How an antibody Fv meets an HPr domain, one candidate at a time

The target is an HPr domain-containing protein from Lachnospiraceae, a small fold of the kind best known for carrying phosphate in bacterial sugar uptake; the sequence used here may be one domain of it. The binder is an antibody Fv, made of a heavy chain (VH) and a light chain (VL). Residues are numbered sequentially along each chain, not by an antibody numbering scheme.

Target sequence: MKYTIILNSVEDAYSFVDKVEKYDCDVELISGRFHIDAKSLLGVLAMGIRKKMLMLVQDMPCEEIRSDLQRFIA

The site on the target has two characters. One part is acidic: E11, D18 and E21 lie on a helix, with D24 and D26 in the loop that follows. The other is greasy: V10, L41, L42, L45 and A46 offer hydrophobic surface, with K39 and S40 in a loop beside them. A binder therefore has to answer negative charge in one place and bury nonpolar surface in another.

Starting design, VH and VL: VH: EVQLVESGGGLVQPGGSLRLSCVASGFTFSKHDMNWVRQAPGKGLEWLSYINRDGSKTYYADSVKGRFTISRDNAKNSMYLQMNSLRAEDTAVYYCVRARSYSSEPPFLQTFLSWGQGTLVTVSS VL: DIVMTQSPLSLPVTPGEPASISCRSSQSLLLLGMRLLDWYLQKPGQSPQLLIYLASRRASGVPDRFSGSGSGTDFTLKISRVEAEDVGVYYCMQSLGPPTFGQGTRLEIK

Structure prediction before any mutation:
């Protein structure tokens, strides 16, 4: 599953990573050539805020993750 | 429910060896970095060793480097600590610790989410 | 090694009153906006448990009377109103490098 997301603040980055961490599925963030693990708070902060990023979610078992992350989806 | 269950503690003479085991359940073991931490009776906490989620990287505190070996078997949801050349100073409760990691590189950058109940190792003649 | 220094080492408190525990690191724990400082509580006869991570975020299930704050080297854990269940030894820990703990602060009801 693919989603476009935006994190508007450092606090959004903290909240986003905390929510993703609850799920066992693999979640990646992509900006240009860069691919990072969305569970890596260091990686998320290094990617930066206030820009669109592509989020890739492993198909299973992740139905609820979309609703948890809804407010970040652009 | 997350559970970490240590075993293998006991009484051992100085110079002896002991192998500790930790069995994990309630989470995907292969997605977490793991640590061993000990606490001597009446004393504070001392980090001993780290192993990353696929077992490719290990680190040791200077106090145990060369004597202790951390390992994991992700197929068995298990982590181990092989302890050789034991000394009286190694007497402690040994904790298996699950970490939340904030980065795959550099190492560490972690919070200790879950601790086992501990297993007592007594090194005495 | 990064040295972590806690004060006080012993903290007797009357129930219902506030408590404050200080932790200082020998170098800054700040990395890209993360403050790599956690607080753990070890209740009598129990394993340590996570209270506060990244200096100020409460772990799941931790009451809001616990709060953490700090700079790059100076960190504080506060309990707004101490309860009997808060008795135990509090440890700060850094993980910017190989983990090191403070000496512990024993909180007791007087």
């Amino acid at each position: 599953m693919k989603y476009t997301i935006i994190l508007n603040s450092v606090e959004d980055a903290y909240s986003f990573v905390d929510k993703v961490e609850k799920y066992d599925c693999d979640v990646e963030l992509i900006s240009g050539r860069f691919h990072i693990d969305a569970k890596s708070l260091l990686g998320v902060l290094a990617m930066g805020i206030r820009k669109k990023m592509l989020m890739l979610v492993q198909d299973m078992p992740c139905e609820e993750i979309r609703s948890d992350l809804q407010r970040f989806i652009a | 429910e997350v559970q970490l269950v240590e075993s293998g503690g006991g009484l051992v003479q100085p110079g002896g060896s002991l192998r500790l085991s930790c069995v994990a359940s309630g989470f995907t073991f292969s997605k977490h970095d793991m640590n061993w931490v000990r606490q001597a009776p009446g004393k504070g906490l001392e980090w001993l060793s780290y192993i990353n989620r696929d077992g490719s990287k290990t680190y040791y505190a200077d106090s145990v480097k060369g004597r202790f070996t951390i390992s994991r078997d992700n197929a068995k949801n298990s982590m181990y600590l092989q302890m050789n050349s034991l000394r009286a100073e190694d007497t402690a409760v040994y904790y298996c610790v699950r970490a939340r990691s904030y980065s795959s590189e550099p190492p560490f950058l972690q919070t200790f989410l879950s601790w086992g109940q501990g297993t007592l190792v007594t090194v005495s003649s | 090694d990064i040295v972590m220094t806690q004060s006080p080492l012993s903290l007797p408190v009357t129930p219902g009153e506030p408590a404050s525990i200080s932790c200082r690191s020998s170098q800054s724990l700040l990395l890209l906006g993360m403050r790599l400082l956690d607080w753990y509580l070890q209740k009598p006869g129990q394993s340590p448990q996570l209270l506060i991570y990244l200096a100020s975020r409460r772990a799941s299930g931790v009451p809001d009377r616990f709060s953490g704050s700090g700079s790059g080297t100076d960190f504080t854990l506060k309990i707004s109103r101490v309860e009997a269940e808060d008795v135990g030894v509090y440890y700060c820990m850094q993980s910017l490098g190989p983990p090191t703990f403070g000496q512990g602060t024993r909180l007791e009801i007087k």

In each step below, a candidate carries one or more mutations and is compared with the template, the best design so far. Every structure and every binding outcome here is a computer prediction, inferred from modelled interfaces and never tested in the laboratory.

1. The first candidate carries VH S104K/P107T, both in CDR-H3. Neither old residue has a steady contact with the target. Predicted binding is about the same, and the template stays as it is. K104 now forms a salt bridge with target D37, while T107 still touches nothing steadily. A new charge pair looks attractive on paper, but the contacts don't explain why it brings no predicted gain.

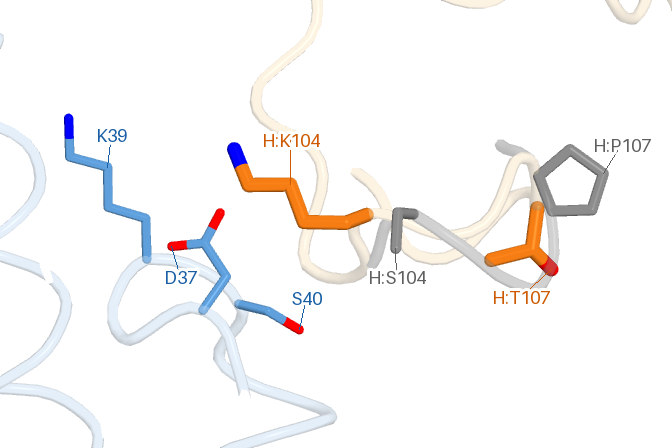
VH S104K/P107T near target D37, K39 and S40, with the old side chains in gray, the new ones in orange and the target's residues in blue. Only one of the repeated predictions is pictured each time, with dashes for its possible hydrogen bonds; a bond that most other predictions lack is treated as absent in the text.

2. The next candidate has VH R100->G, also in CDR-H3. In the template, R100 makes a salt bridge with target D18 and packs against E21. The candidate is predicted to bind far more weakly, so the template is kept. The model no longer places this region reliably, leaving no new contacts to read. The likely reason is charge: glycine has no side chain with which to answer the two acids.

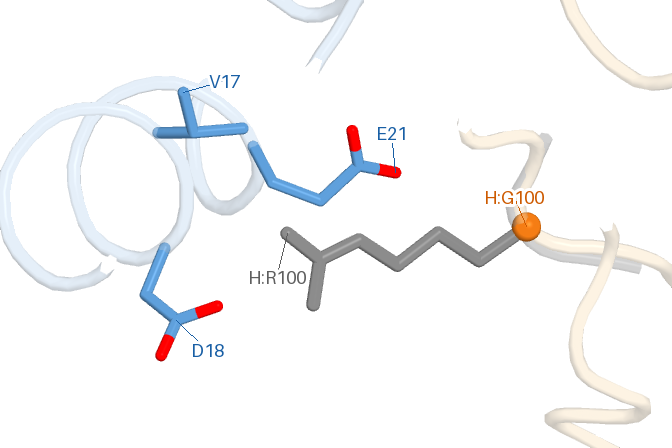
VH R100->G laid onto the earlier design's pose, beside target D18 and E21.

3. Here the mutation is VL Y53->S, at a framework position next to CDR-L2, where Y53 hydrogen-bonds to target D18. Computed binding barely moves, and the template is retained. S53 has no steady contact of its own. Elsewhere, VH L109 now packs on L42 and VL L54 on Y14, while VH K31 loses its hydrogen bond to the backbone of D24 and its salt bridge with D26. These gains and losses may roughly cancel.

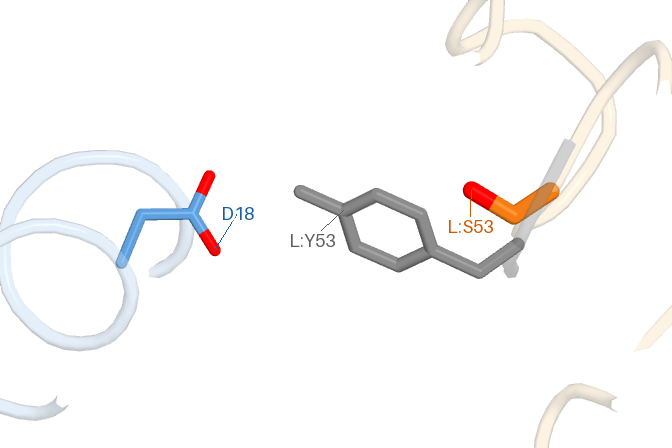
VL Y53->S near target D18.

4. This candidate tests VH Y102->W in CDR-H3. Y102 packs on target L41, and its backbone hydrogen-bonds to S40, L41 and L42. Predicted affinity is essentially unchanged, so the template remains. W102 repeats all of those contacts, and VH L109 additionally packs on L42. Both side chains are large and aromatic, which probably explains why one can stand in for the other.

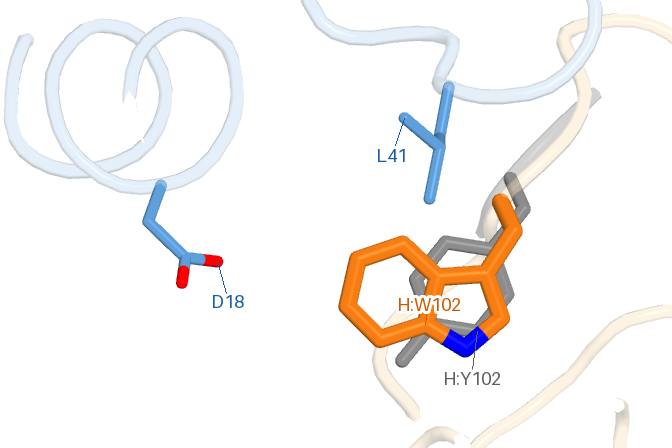
VH Y102->W beside target L41, with D18 also drawn.

5. The same stretch of CDR-H3 now takes VH S101G/Y102S. S101 only grazes target K39, while Y102 holds the L41 packing and backbone hydrogen bonds just described. Computed binding goes down sharply, and the template stands. The loop has no trustworthy placement in the model. Losing the aromatic ring over L41 is a plausible cause, though the added glycine may contribute and the two mutations are not separated.

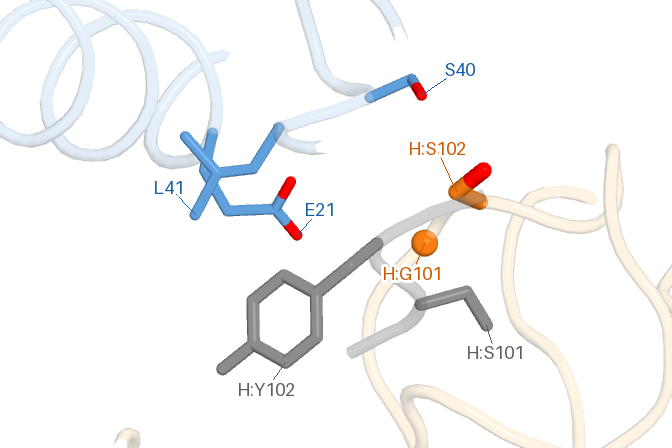
VH S101G/Y102S laid onto the earlier design's pose, near target S40 and L41.

6. Farther along CDR-H3, the mutation is VH L109->Y. L109 makes only slight contact with target L42. Even so, the candidate is predicted to bind far more weakly, and the template does not change. No dependable position emerges for Y109. Tyrosine is bulkier than leucine and carries a polar hydroxyl, so it may not fit in the space beside L42.

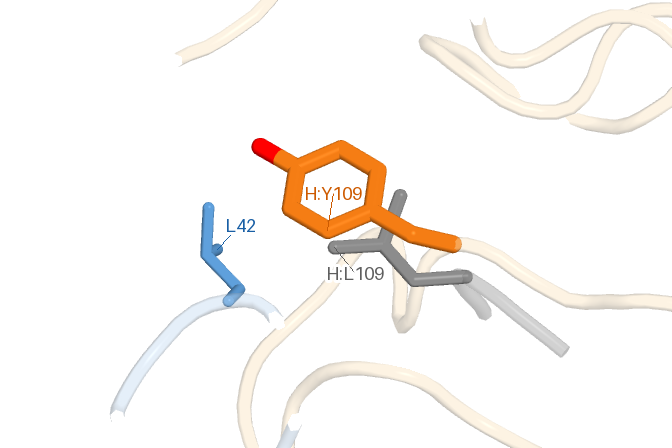
VH L109->Y near target L42.

7. Attention moves to CDR-H1 with VH H32->K. H32 has no steady contact with the target. The mutation is predicted to improve binding, and this candidate becomes the new template. K32 forms a salt bridge with target E21. As the only mutation made, it can take the credit, and the likely reason is simple: a positive charge now meets an acid that the histidine left unanswered.

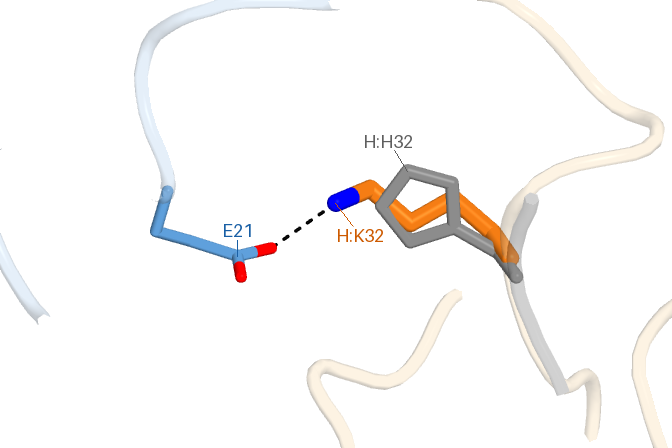
VH H32->K near target E21.

8. This candidate pairs VH S101D in CDR-H3 with VL Y53R in the framework. S101 lightly touches target K39; Y53 hydrogen-bonds to and packs on D18. Predicted binding is weaker, and the template from the previous step is kept. R53 does form a salt bridge with D18, but D101 has no steady contact. Adding an acid to a binder that faces an acidic site could be the cost, though this pairing alone cannot prove it.

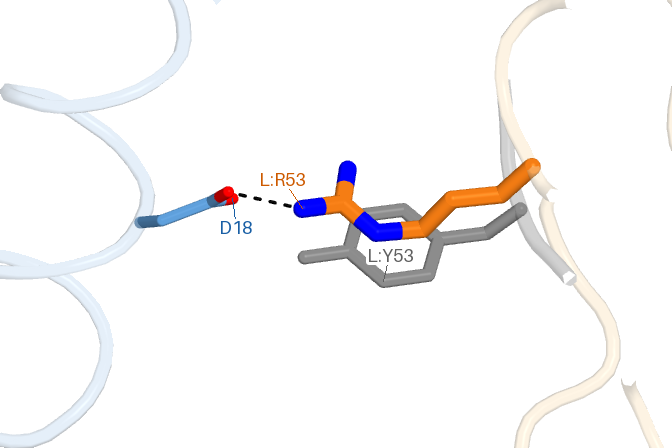
VL Y53->R near target D18.

9. In CDR-H3, VH S103->I replaces a small polar residue that packs on target L42. The candidate is predicted to impair binding severely, so the template holds. The modelled loop offers no reliable contacts for I103. Isoleucine is greasier than serine, which might seem right for L42, but it is also larger, and the extra bulk is the likelier problem.

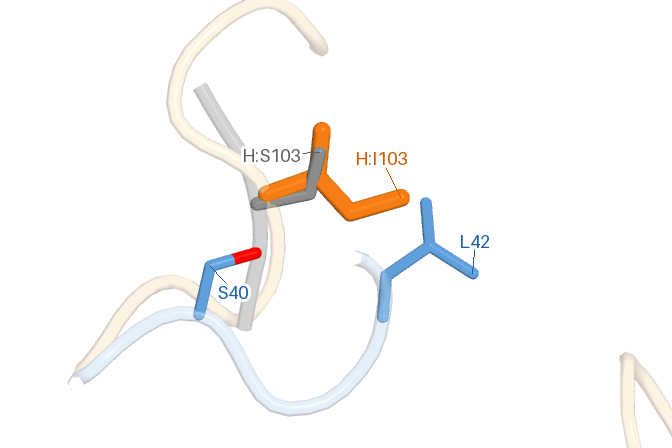
VH S103->I laid onto the earlier design's pose, near target S40 and L42.

10. Three mutations arrive together: VH K31R in CDR-H1, VL G33W in CDR-L1 and VL Y53R. K31 hydrogen-bonds to the backbone of target D24 and pairs with D26; G33 offers only a backbone hydrogen bond to Y14; Y53 contacts D18. Computed binding goes up, and this is the new template. R31 keeps its earlier bonds and packs on D24 and C25, W33 adds packing on V10 and L45, and R53 pairs with D18. More charge pairing and more buried greasy surface probably both help, but their shares are unknown.

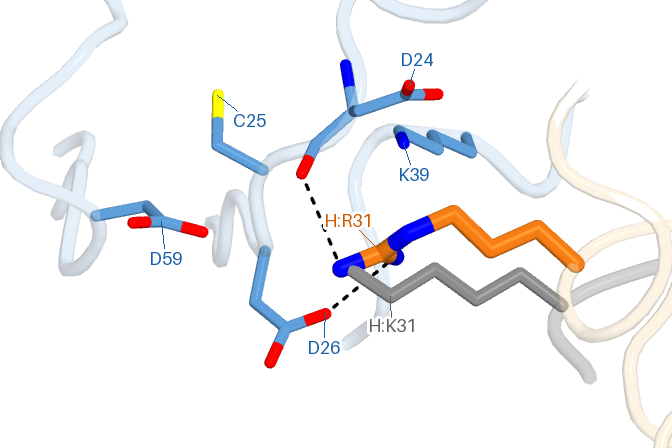
VH K31->R near target D24, C25, D26 and K39.

11. The candidate VH R100Q/S104G returns to CDR-H3. R100 pairs with target D18 and packs on D18 and E21, while S104 barely reaches S40. Predicted affinity is much lower, and the template is unchanged. The model gives neither new residue a secure position. Glutamine is polar but uncharged, so losing the positive charge opposite D18 is a reasonable suspect, with S104G as a possible accomplice.

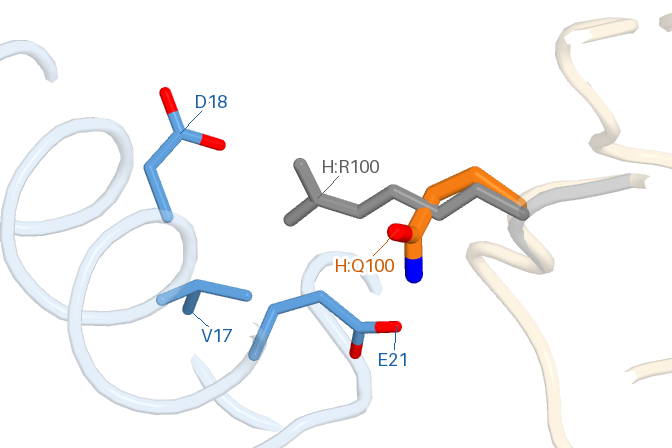
VH R100->Q laid onto the earlier design's pose, near target D18 and E21.

12. Next come VH R31L, VL L32Q and VL R53L. R31 serves target D24, C25 and D26; L32 packs on L42 and A46; R53 pairs with D18. The candidate is predicted to bind far more weakly, and the template stays in place. None of the three new residues settles convincingly against the target. The set swaps two positive charges for greasy side chains and a greasy one for a polar amide, so each mutation runs against its surroundings, though their effects cannot be told apart.

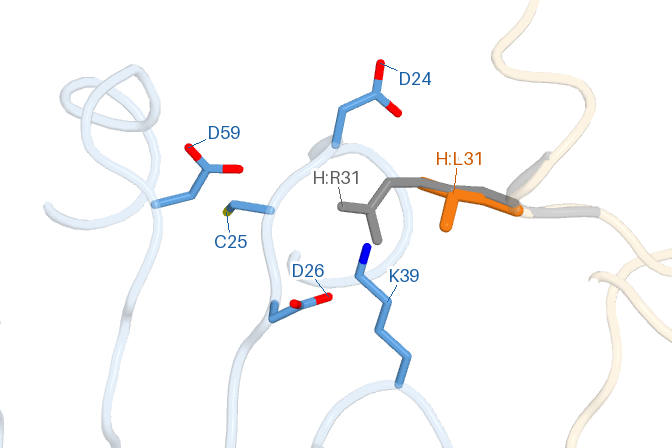
VH R31->L laid onto the earlier design's pose, near target D24, C25, D26 and K39.

13. Two neighbors in CDR-L1 change: VL L32M/W33F. L32 packs on target L42 and A46; W33 packs on V10 and L45, and its backbone hydrogen-bonds to Y14. Predicted binding is stronger, and the candidate becomes the template. M32 keeps both of its contacts, while F33 keeps V10 and the backbone bond but gives up L45. Both mutations preserve nonpolar character, yet the contact list does not show where the gain comes from.

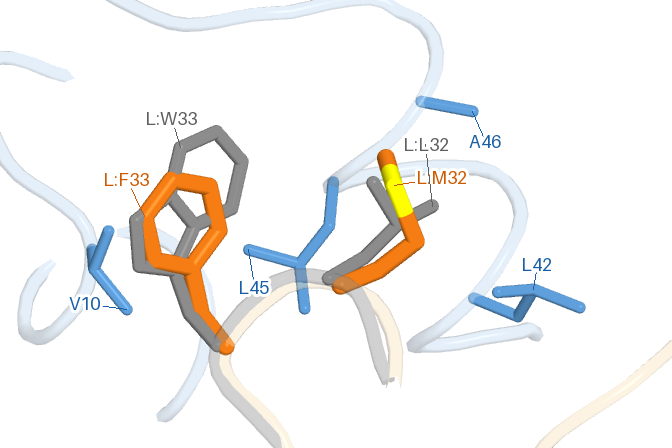
VL L32M/W33F near target V10, L42, L45 and A46.

14. The candidate VH Q110E/VL M34V follows. Q110, in CDR-H3, has no steady contact; M34, in CDR-L1, packs on target L41, L42 and L45. The pair is predicted to improve binding and becomes the new template. E110 still touches nothing steadily, and V34 keeps L41 and L42 but loses L45. Elsewhere, VH R31 gains a salt bridge with D24, while VH S103 no longer packs on L42. The added charge pair may help, but neither mutation can be credited on its own.

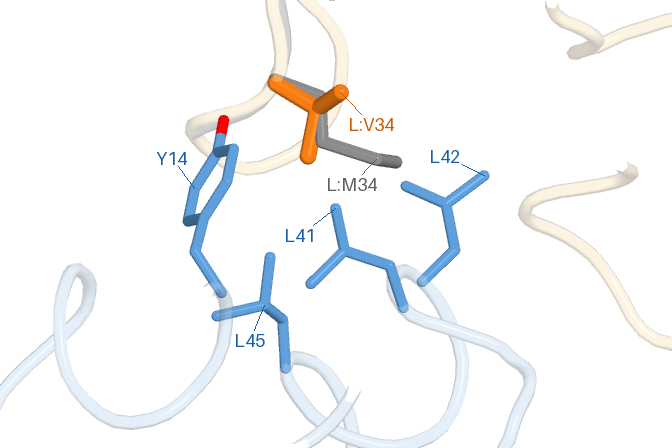
VL M34->V near target L41, L42 and L45, with Y14 also drawn.

15. This candidate combines VH R31K/K32Y in CDR-H1 with VH P107T. R31 packs on target D24 and C25 and pairs with D24 and D26; K32 pairs with E21; P107 has no steady contact. Computed binding falls steeply, and the template survives. K31 still bonds to the D24 backbone and pairs with D26, but Y32 only brushes E21, and T107 touches nothing steadily. Losing the charge opposite E21 is a likely contributor, though the mutations come as a set.

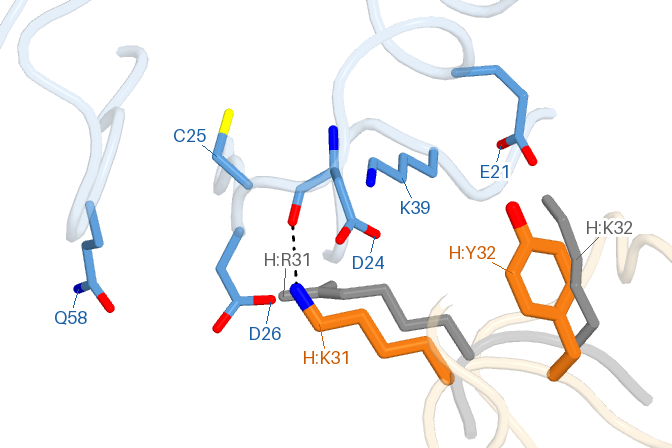
VH R31K/K32Y near target E21, D24, C25, D26 and K39.

16. VH Y102->R revisits the aromatic residue that packs on target L41 and makes backbone hydrogen bonds to S40, L41 and L42. The candidate is predicted to bind much more weakly, leaving the template as it was. The model finds no settled arrangement for R102. Arginine is large but charged and not aromatic, a poor match for greasy L41.

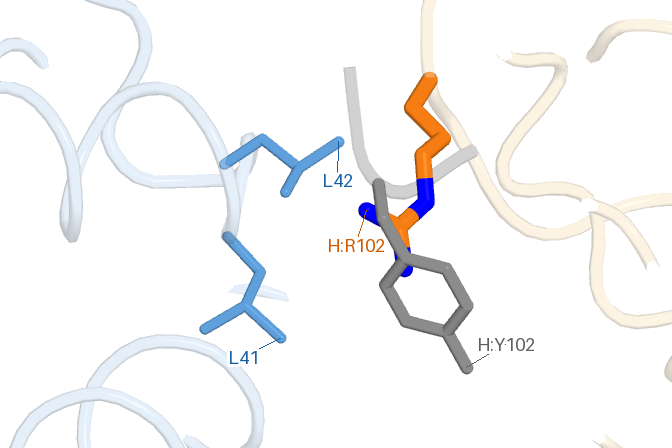
VH Y102->R laid onto the earlier design's pose, near target L41 and L42.

The best design is therefore the template set by candidate 14. It differs from the start by VH K31R/H32K/Q110E and VL L32M/G33F/M34V/Y53R, and its predicted binding is far stronger than the starting design's.

Final design, VH and VL: VH: EVQLVESGGGLVQPGGSLRLSCVASGFTFSRKDMNWVRQAPGKGLEWLSYINRDGSKTYYADSVKGRFTISRDNAKNSMYLQMNSLRAEDTAVYYCVRARSYSSEPPFLETFLSWGQGTLVTVSS VL: DIVMTQSPLSLPVTPGEPASISCRSSQSLLLMFVRLLDWYLQKPGQSPQLLIRLASRRASGVPDRFSGSGSGTDFTLKISRVEAEDVGVYYCMQSLGPPTFGQGTRLEIK

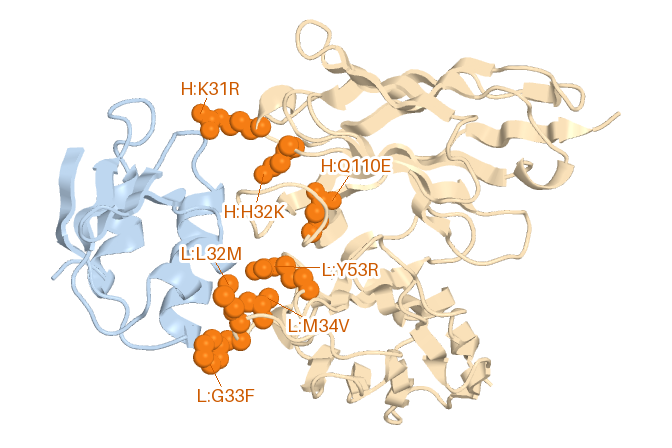
The whole final complex, with the target in pale blue, the binder in pale orange and the side chains that differ from the start as orange spheres.

What does this target want from a binder? On its acidic side, the predictions favor positive charge. VH K32 opposite E21 has the clearest support, since that mutation was tried alone. VH R100, facing D18 and E21, also looks essential: glycine alone fails there, and glutamine fails in company. VH 31 suits a lysine or arginine near D24 and D26, and VL R53 pairs well with D18, but their separate value is less certain. VL R57, never varied, pairs with E11 and D18 throughout.

On the greasy side, VH 102 calls for a large aromatic residue against L41: tyrosine and tryptophan are predicted to be equivalent, while arginine fails. VL 32, 33 and 34 sit well as nonpolar side chains over V10, L41, L42 and A46, although every change there came with others.

The predictions also advise restraint in CDR-H3. Near L42, VH S103 and L109 tolerate neither of the larger replacements tried, isoleucine and tyrosine. It also seems wise to avoid removing positive charge that faces the acids, and to be wary of adding an acid at VH 101. Finally, a new contact is not a guaranteed gain: the salt bridge from VH K104 to D37 left predicted binding where it was.